Side-chain changes in a minibinder against flagellar assembly factor FliW

Target, FliW: MELQTSRFGTITVEEDMIYSFSNGIPGFEGENSFILISPEEDKPLSYLQSVNNGDLAFIITDPFVFYPEYDFELPESAIADLEIESVDQVIIQSIISINGDMEAATMNLIAPIVINTNNRVGKQVVLGNVSYTTKHPLFALADK

Starting binder: QHIRMSAEGYYAAIEMALEKRYGKARGKKIFRVWHLKYEMLLLILRYEVLAASLDGKERRKLKAEYGAKLKVLIDQLDAVLQ

Predicted complex (target, then binder):
Amino acid sequence: MELQTSRFGTITVEEDMIYSFSNGIPGFEGENSFILISPEEDKPLSYLQSVNNGDLAFIITDPFVFYPEYDFELPESAIADLEIESVDQVIIQSIISINGDMEAATMNLIAPIVINTNNRVGKQVVLGNVSYTTKHPLFALADK
Amino acid sequence: QHIRMSAEGYYAAIEMALEKRYGKARGKKIFRVWHLKYEMLLLILRYEVLAASLDGKERRKLKAEYGAKLKVLIDQLDAVLQ
């Protein structure tokens, strides 16, 4: 099928590209289907694009490259909801907020996007018992 | 059931998946190339953002610093591709 997007124009979407977010994402609970887009091979950022709303995409990246000390336990409810059986099924991504420009960009480490690649189900998971926040600077720790 | 996510464990799982798909030697090489390319892209992005607010002398100093860091990664990538 074809999807009209504001950021990427028209894209062809196959059924096996779609990730199911049964509870959506907080603030966007009605958006239950997303695809992962990496539009530029020379850029480290990707997008979680809504299938049902072409105007909605979240900027995402691998948090472990920016924060090598990032470390957390998956909540048991998330393991159950996503049907995770082992770590090799899991993709972790953090949503980035640009805040006007990249110099002020932050990433959400307290609520990562967790995806099970085996069944293509995803969820934004709020972590417990951690000191992470929704606004970790991209630049302050990128050298480590 | 307890599943812990850390950088080491996360990347180890990715490498193991590549080794299962392409064989141990080839999978390990694919993982190393992928990881180095990702690091290079992040380094370039960081330079571009930091340099945007700098002028002349400061920008040239930053370019030299990041150029040196990038050369290290390029040399490592070349070694893997040999």
């Amino acid at each position: 099928m074809e999807l009209q997007t504001s950021r990427f124009g028209t894209i062809t979407v196959e059924e096996d590209m779609i990730y199911s977010f049964s509870n959506g994402i907080p603030g966007f609970e009605g958006e239950n289907s997303f695809i992962l887009i990496s539009p530029e091979e020379d850029k480290p950022l990707s997008y979680l694009q809504s299938v049902n709303n072409g105007d909605l995409a979240f900027i995402i990246t691998d948090p472990f490259v920016f924060y090598p000390e990032y470390d957390f336990e998956l909540p048991e409810s998330a393991i159950a909801d996503l049907e995770i059986e082992s770590v090799d099924q899991v993709i972790i991504q953090s949503i980035i907020s640009i805040n006007g420009d990249m110099e002020a960009a932050t990433m959400n480490l307290i609520a990562p996007i967790v995806i099970n690649t085996n069944n293509r189900v995803g969820k934004q998971v709020v972590l417990g018992n951690v000191s992470y926040t929704t606004k970790h600077p991209l630049f302050a720790l990128a050298d480590k | 059931q307890h599943i812990r996510m850390s950088a080491e464990g996360y990347y180890a799982a990715i490498e193991m998946a590549l080794e299962k798909r392409y064989g141990k030697a080839r999978g390990k090489k694919i993982f190393r190339v992928w990881h180095l390319k990702y690091e290079m892209l992040l380094l370039i992005l960081r330079y571009e953002v930091l340099a945007a607010s700098l002028d002349g002398k400061e920008r040239r100093k930053l370019k030299a610093e990041y150029g040196a860091k990038l050369k290290v990664l390029i040399d490592q990538l070349d070694a893997v591709l040999q």

All structures and outcomes were computed rather than measured, each effect coming from a comparison of predicted interfaces.

Round 1. Glutamine in place of Tyr38 made the design more likely to bind, by the model. From the binder's second helix, the tyrosine had lain against FliW's Pro44, Asp62 and Val65, hydrogen-bonding to Thr61 and the backbones of Pro44 and Asp62. Glutamine only grazed Val65, but binder Tyr11 gained a hydrogen bond to that residue's backbone. Removing the ring may have let the first helix settle better. This variant became the baseline.

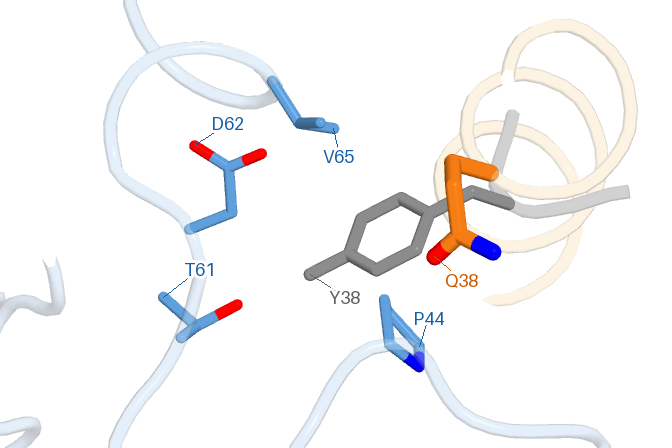
Glutamine (orange) in place of binder Tyr38 (gray), with target residues Pro44, Thr61, Asp62 and Val65 in blue. In every panel, a dashed line is a polar contact in that particular model; the description keeps to bonds found in a majority of the models.

Round 2. With arginine in place of Val49, predicted binding became less likely, and the change was dropped. The valine, in the second helix, had rested against target Met102, Glu103 and Phe139. Arginine lost Glu103 despite their opposite charges, and binder Leu41 parted from target Asp42. The site seemed to suit a compact hydrophobic group better than a long, charged one.

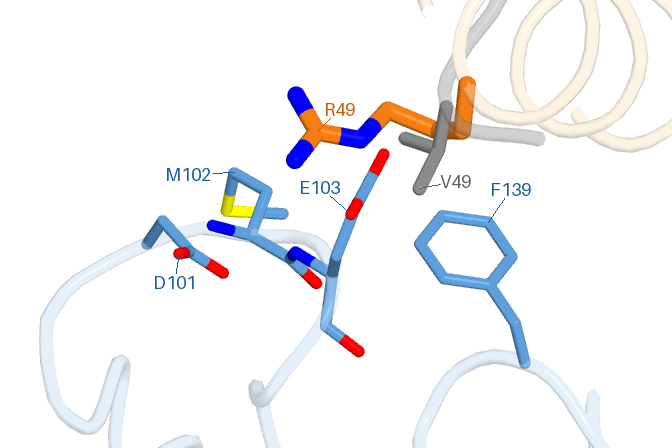
Arginine in place of Val49, with target Met102, Glu103 and Phe139.

Round 3. Isoleucine in place of Tyr11 left the design far less likely to bind, by the model. This first-helix tyrosine had leaned on target Phe64 while hydrogen-bonding to Asp62 and the Val65 backbone. The variant could not be placed reliably, so its contacts were unknown, but the loss of both ring and hydroxyl was a plausible cause. Tyrosine stayed.

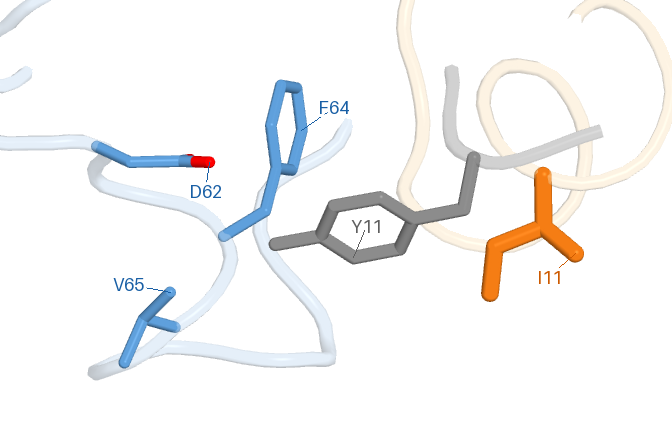
Isoleucine in place of Tyr11, with target Asp62, Phe64 and Val65.

Round 4. Serine in place of Leu50 made little difference to the modelled likelihood of binding. The leucine, late in the second helix, had only brushed target Leu141, and serine found no lasting partner. There was apparently little hydrophobic contact to lose, and the baseline kept leucine.

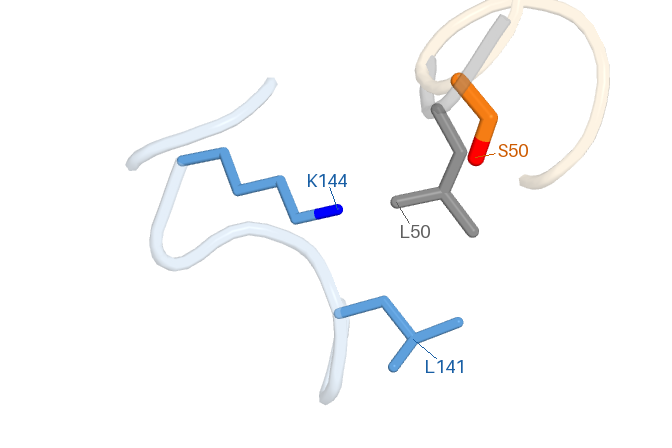
Serine in place of Leu50, with target Leu141 and Lys144.

Round 5. Arginine in place of Tyr10 made binding much less likely in the prediction and was discarded. From the first helix, tyrosine had fitted against target Phe64, Ile91 and Ile92 and hydrogen-bonded to the Ile92 backbone. Arginine kept only Phe64 and formed a salt bridge with target Asp62, while binder Tyr11 lost its hold on Asp62, Phe64 and Val65. The arginine probably displaced its neighbor, a cost that new contacts by binder Ile3 and Ser6 did not offset.

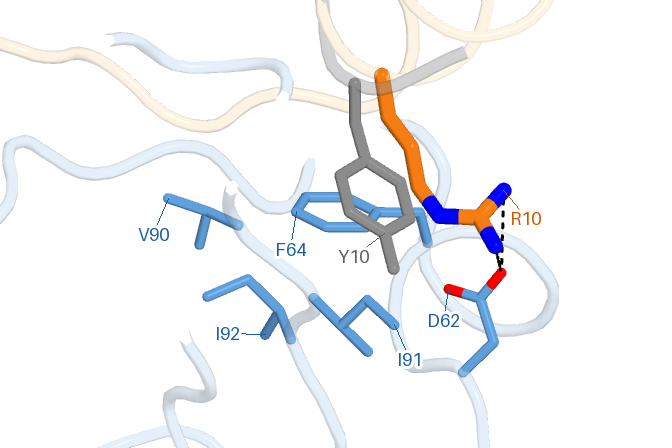
Arginine in place of Tyr10, with target Asp62, Phe64, Ile91 and Ile92.

Round 6. Given proline in place of Val49, the model found the design far less likely to bind. Proline held target Phe139 but lost Met102 and Glu103. Elsewhere, binder Leu50 reached target Ala142, and binder Leu41 left target Asp42. Besides covering less of the patch, proline lacks a backbone amide hydrogen and may have distorted the helix. Valine was retained.

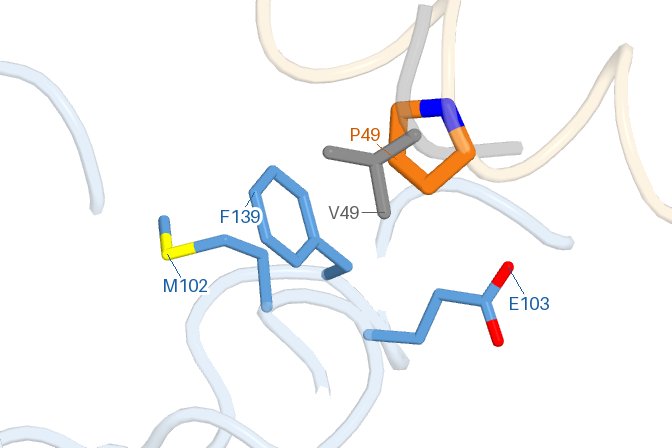
Proline in place of Val49, with target Met102, Glu103 and Phe139.

Round 7. Alanine in place of Leu54 left predicted binding about as likely as before. Neither residue, in the loop after the binder's second helix, made persistent contact with FliW, so shortening the side chain appeared to cost the interface nothing. The baseline stood.

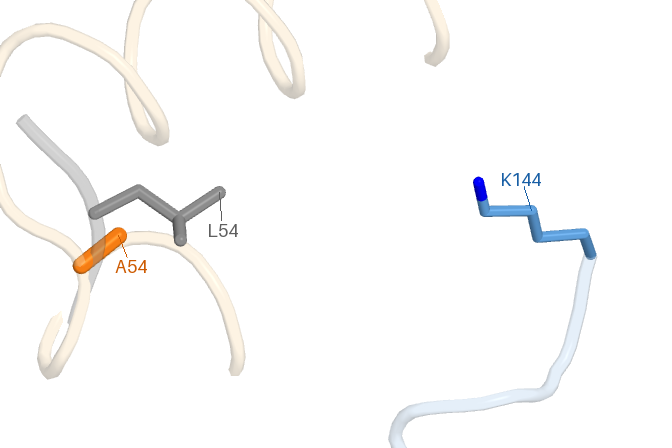
Alanine in place of Leu54, with target Lys144.

Round 8. Asparagine in place of Val49 gave a design far less likely to bind, by the model, and was set aside. No dependable arrangement emerged to compare with valine's contacts at target Met102, Glu103 and Phe139. Asparagine is close to valine in size but polar, so this result, with those for arginine and proline, suggested a need for a nonpolar side chain on a regular helix.

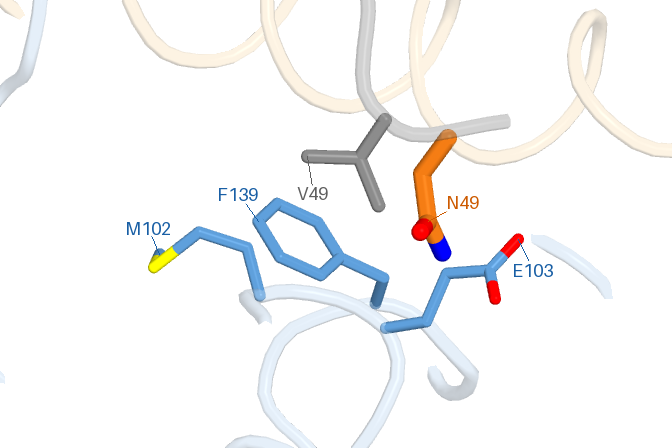
Asparagine in place of Val49, with target Met102, Glu103 and Phe139.

Round 9. With phenylalanine in place of Leu54, the model judged binding less likely. Like leucine, the aromatic residue had no stable contact with the target from this loop, so the contacts did not explain the decline. Leucine remained.

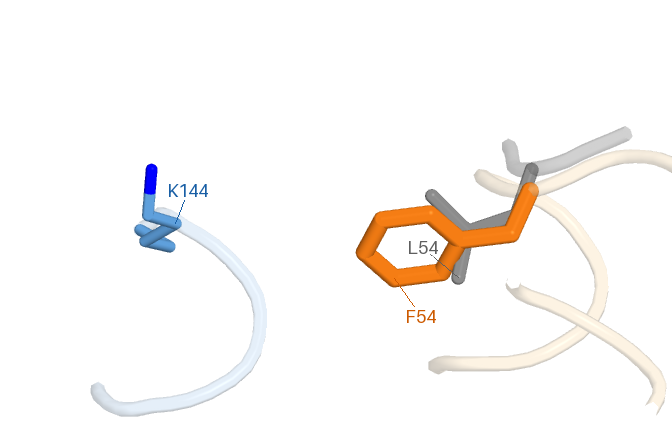
Phenylalanine in place of Leu54, with target Lys144.

Round 10. Leucine in place of Ile3 scarcely altered the predicted chance of binding and was not adopted. Both isomers, in the binder's N-terminal loop, touched target Leu74 and shared a backbone-to-backbone hydrogen bond with it. Leucine exchanged target Ile79 and Ile84 for Val87, while binder Met16 reached target Asp88. One set of hydrophobic contacts seemed to substitute for another.

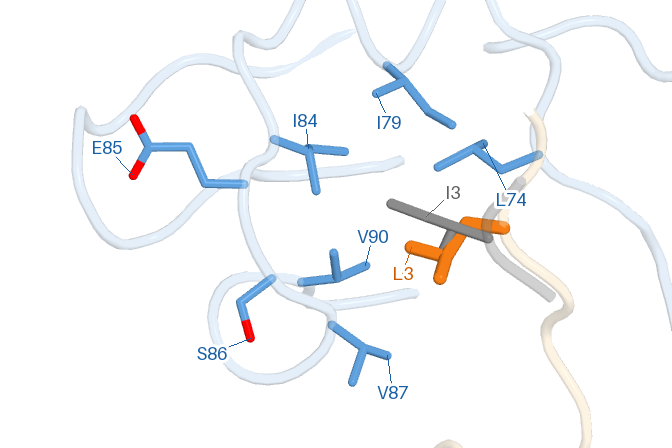
Leucine in place of Ile3, with target Leu74, Ile79, Ile84 and Val87.

Round 11. Aspartate in place of Ser6 left the design about equally likely to bind, by the model. The loop serine had skimmed target Phe64, Tyr70 and Asp71. Aspartate pressed against Asp71, bringing like charges together, while binder Arg46 gained a hydrogen bond to the backbone of target Phe66. Any repulsion was presumably mild or compensated. The baseline kept serine.

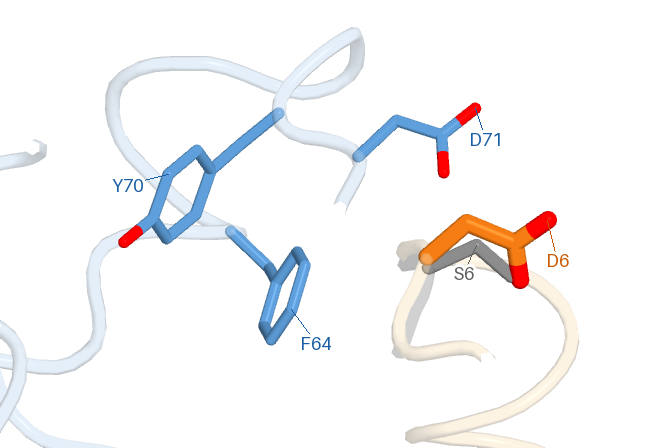
Aspartate in place of Ser6, with target Phe64, Tyr70 and Asp71.

Round 12. Alanine in place of Leu41 and threonine in place of Arg46 together made predicted binding more likely. Both sat in the second helix. Alanine kept leucine's contact with target Asp42 and added Lys43, threonine met target Phe139 as arginine had, and binder Gln38 settled against target Val65. Shorter side chains may have allowed a closer approach, although neither change could be credited alone. Both entered the baseline.

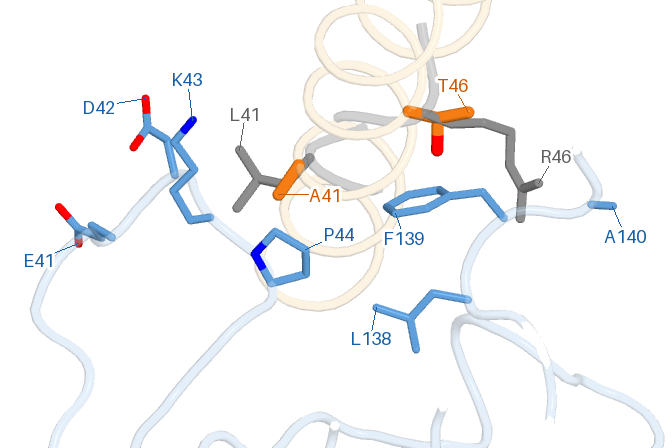
Alanine in place of Leu41 and threonine in place of Arg46, with target Asp42, Lys43, Pro44 and Phe139.

Round 13. With alanine in place of Leu42, the design was more likely to bind, by the model. Alanine preserved leucine's contacts with target Val65 and Phe66. Next door, binder Ala41 gained target Pro44, although binder Gln38 eased off Val65. A methyl group seemed sufficient here, again suggesting that this face of the helix fitted better with less bulk. The change was carried forward.

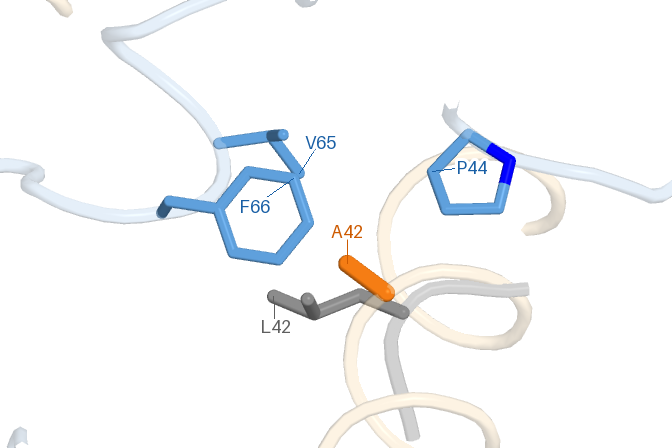
Alanine in place of Leu42, with target Pro44, Val65 and Phe66.

Round 14. Lysine in place of the binder's Leu45 had no clear effect on the computed likelihood of binding. Leucine had touched FliW's Pro44, Leu45 and Phe139. Lysine retained Pro44 and Phe139, probably through the hydrocarbon part of its side chain, while binder Ala42 traded target Val65 for Pro44. The baseline was unchanged.

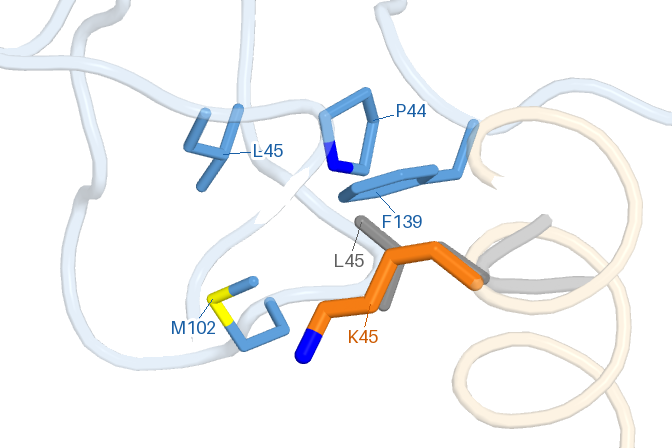
Lysine in place of binder Leu45, with target Pro44, Leu45 and Phe139.

Round 15. Leucine in place of Met5, together with serine in place of Ala41, left the model's verdict essentially the same. In the N-terminal loop, leucine kept methionine's backbone hydrogen bond to target Phe72 and its contacts with Phe72, Leu74 and Ile92, but lost Val87 and Val90. Serine met target Lys43 and Pro44 as alanine had, and binder Ala42 lost target Val65. The lost contacts seemed dispensable, unless the changes offset each other. Neither was kept.

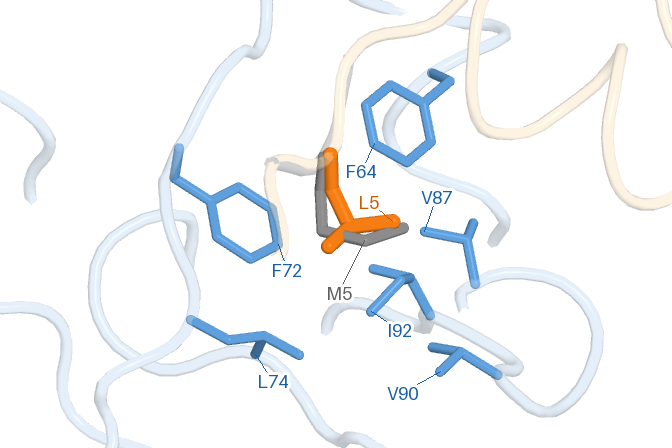
Leucine in place of Met5, with target Phe72, Leu74, Val87, Val90 and Ile92.

Round 16. Glycine in place of Ala13 made the design more likely to bind, by the model, and joined the baseline. The first-helix alanine had sat against target Val87 and Asp88, which glycine hardly reached. Binder Arg4, Tyr11 and Met16 gained packing against target Glu73, Asp62 and Asp88, respectively, while binder Met5 lost Val87 and Val90. Glycine usually destabilizes a helix, but removing the methyl group may have let this one seat more favorably.

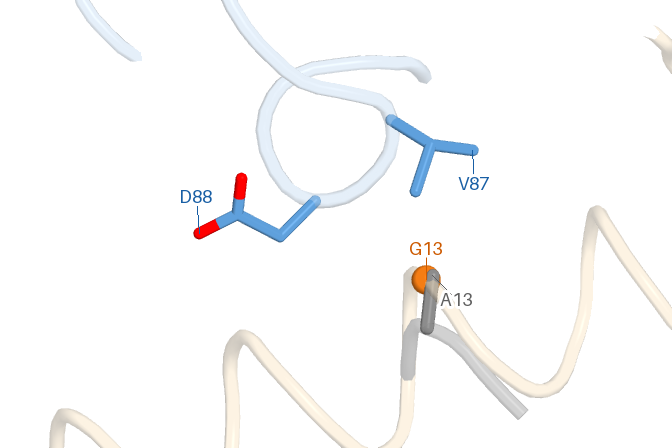
Glycine in place of Ala13, with target Val87 and Asp88.

The best design overall carried Gly13, Gln38, Ala41, Ala42 and Thr46, and by the model it was far more likely to bind than the starting binder.

Final binder: QHIRMSAEGYYAGIEMALEKRYGKARGKKIFRVWHLKQEMAALILTYEVLAASLDGKERRKLKAEYGAKLKVLIDQLDAVLQ

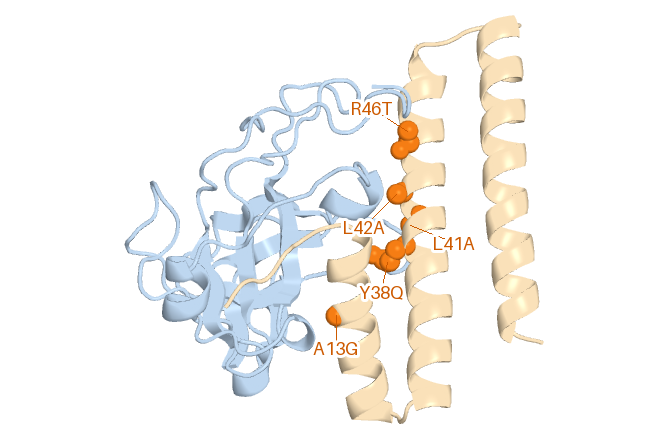
The final complex, with FliW in pale blue, the binder in pale orange and side chains that differ from the start as orange spheres.

The predictions favored a binder whose N-terminal loop paired its backbone with FliW's Phe72 and Leu74, with hydrophobic side chains at positions 3 and 5 and a salt bridge from Arg4 to target Asp71. In the first helix they favored tyrosines at 10 and 11, each combining contact with target Phe64 and hydrogen bonding. In the second, a compact nonpolar residue at 49 suited the target's Met102, Glu103 and Phe139, while position 45 accepted leucine or lysine.

Around these anchors the model preferred less bulk: glycine at 13, glutamine at 38, alanine at 42, and alanine at 41 paired with threonine at 46. Binder positions 6, 50 and 54 tolerated the small residues tried. The changes to avoid, by these predictions, were arginine at 10, isoleucine at 11, phenylalanine at 54, and a charged, polar or helix-breaking residue at 49.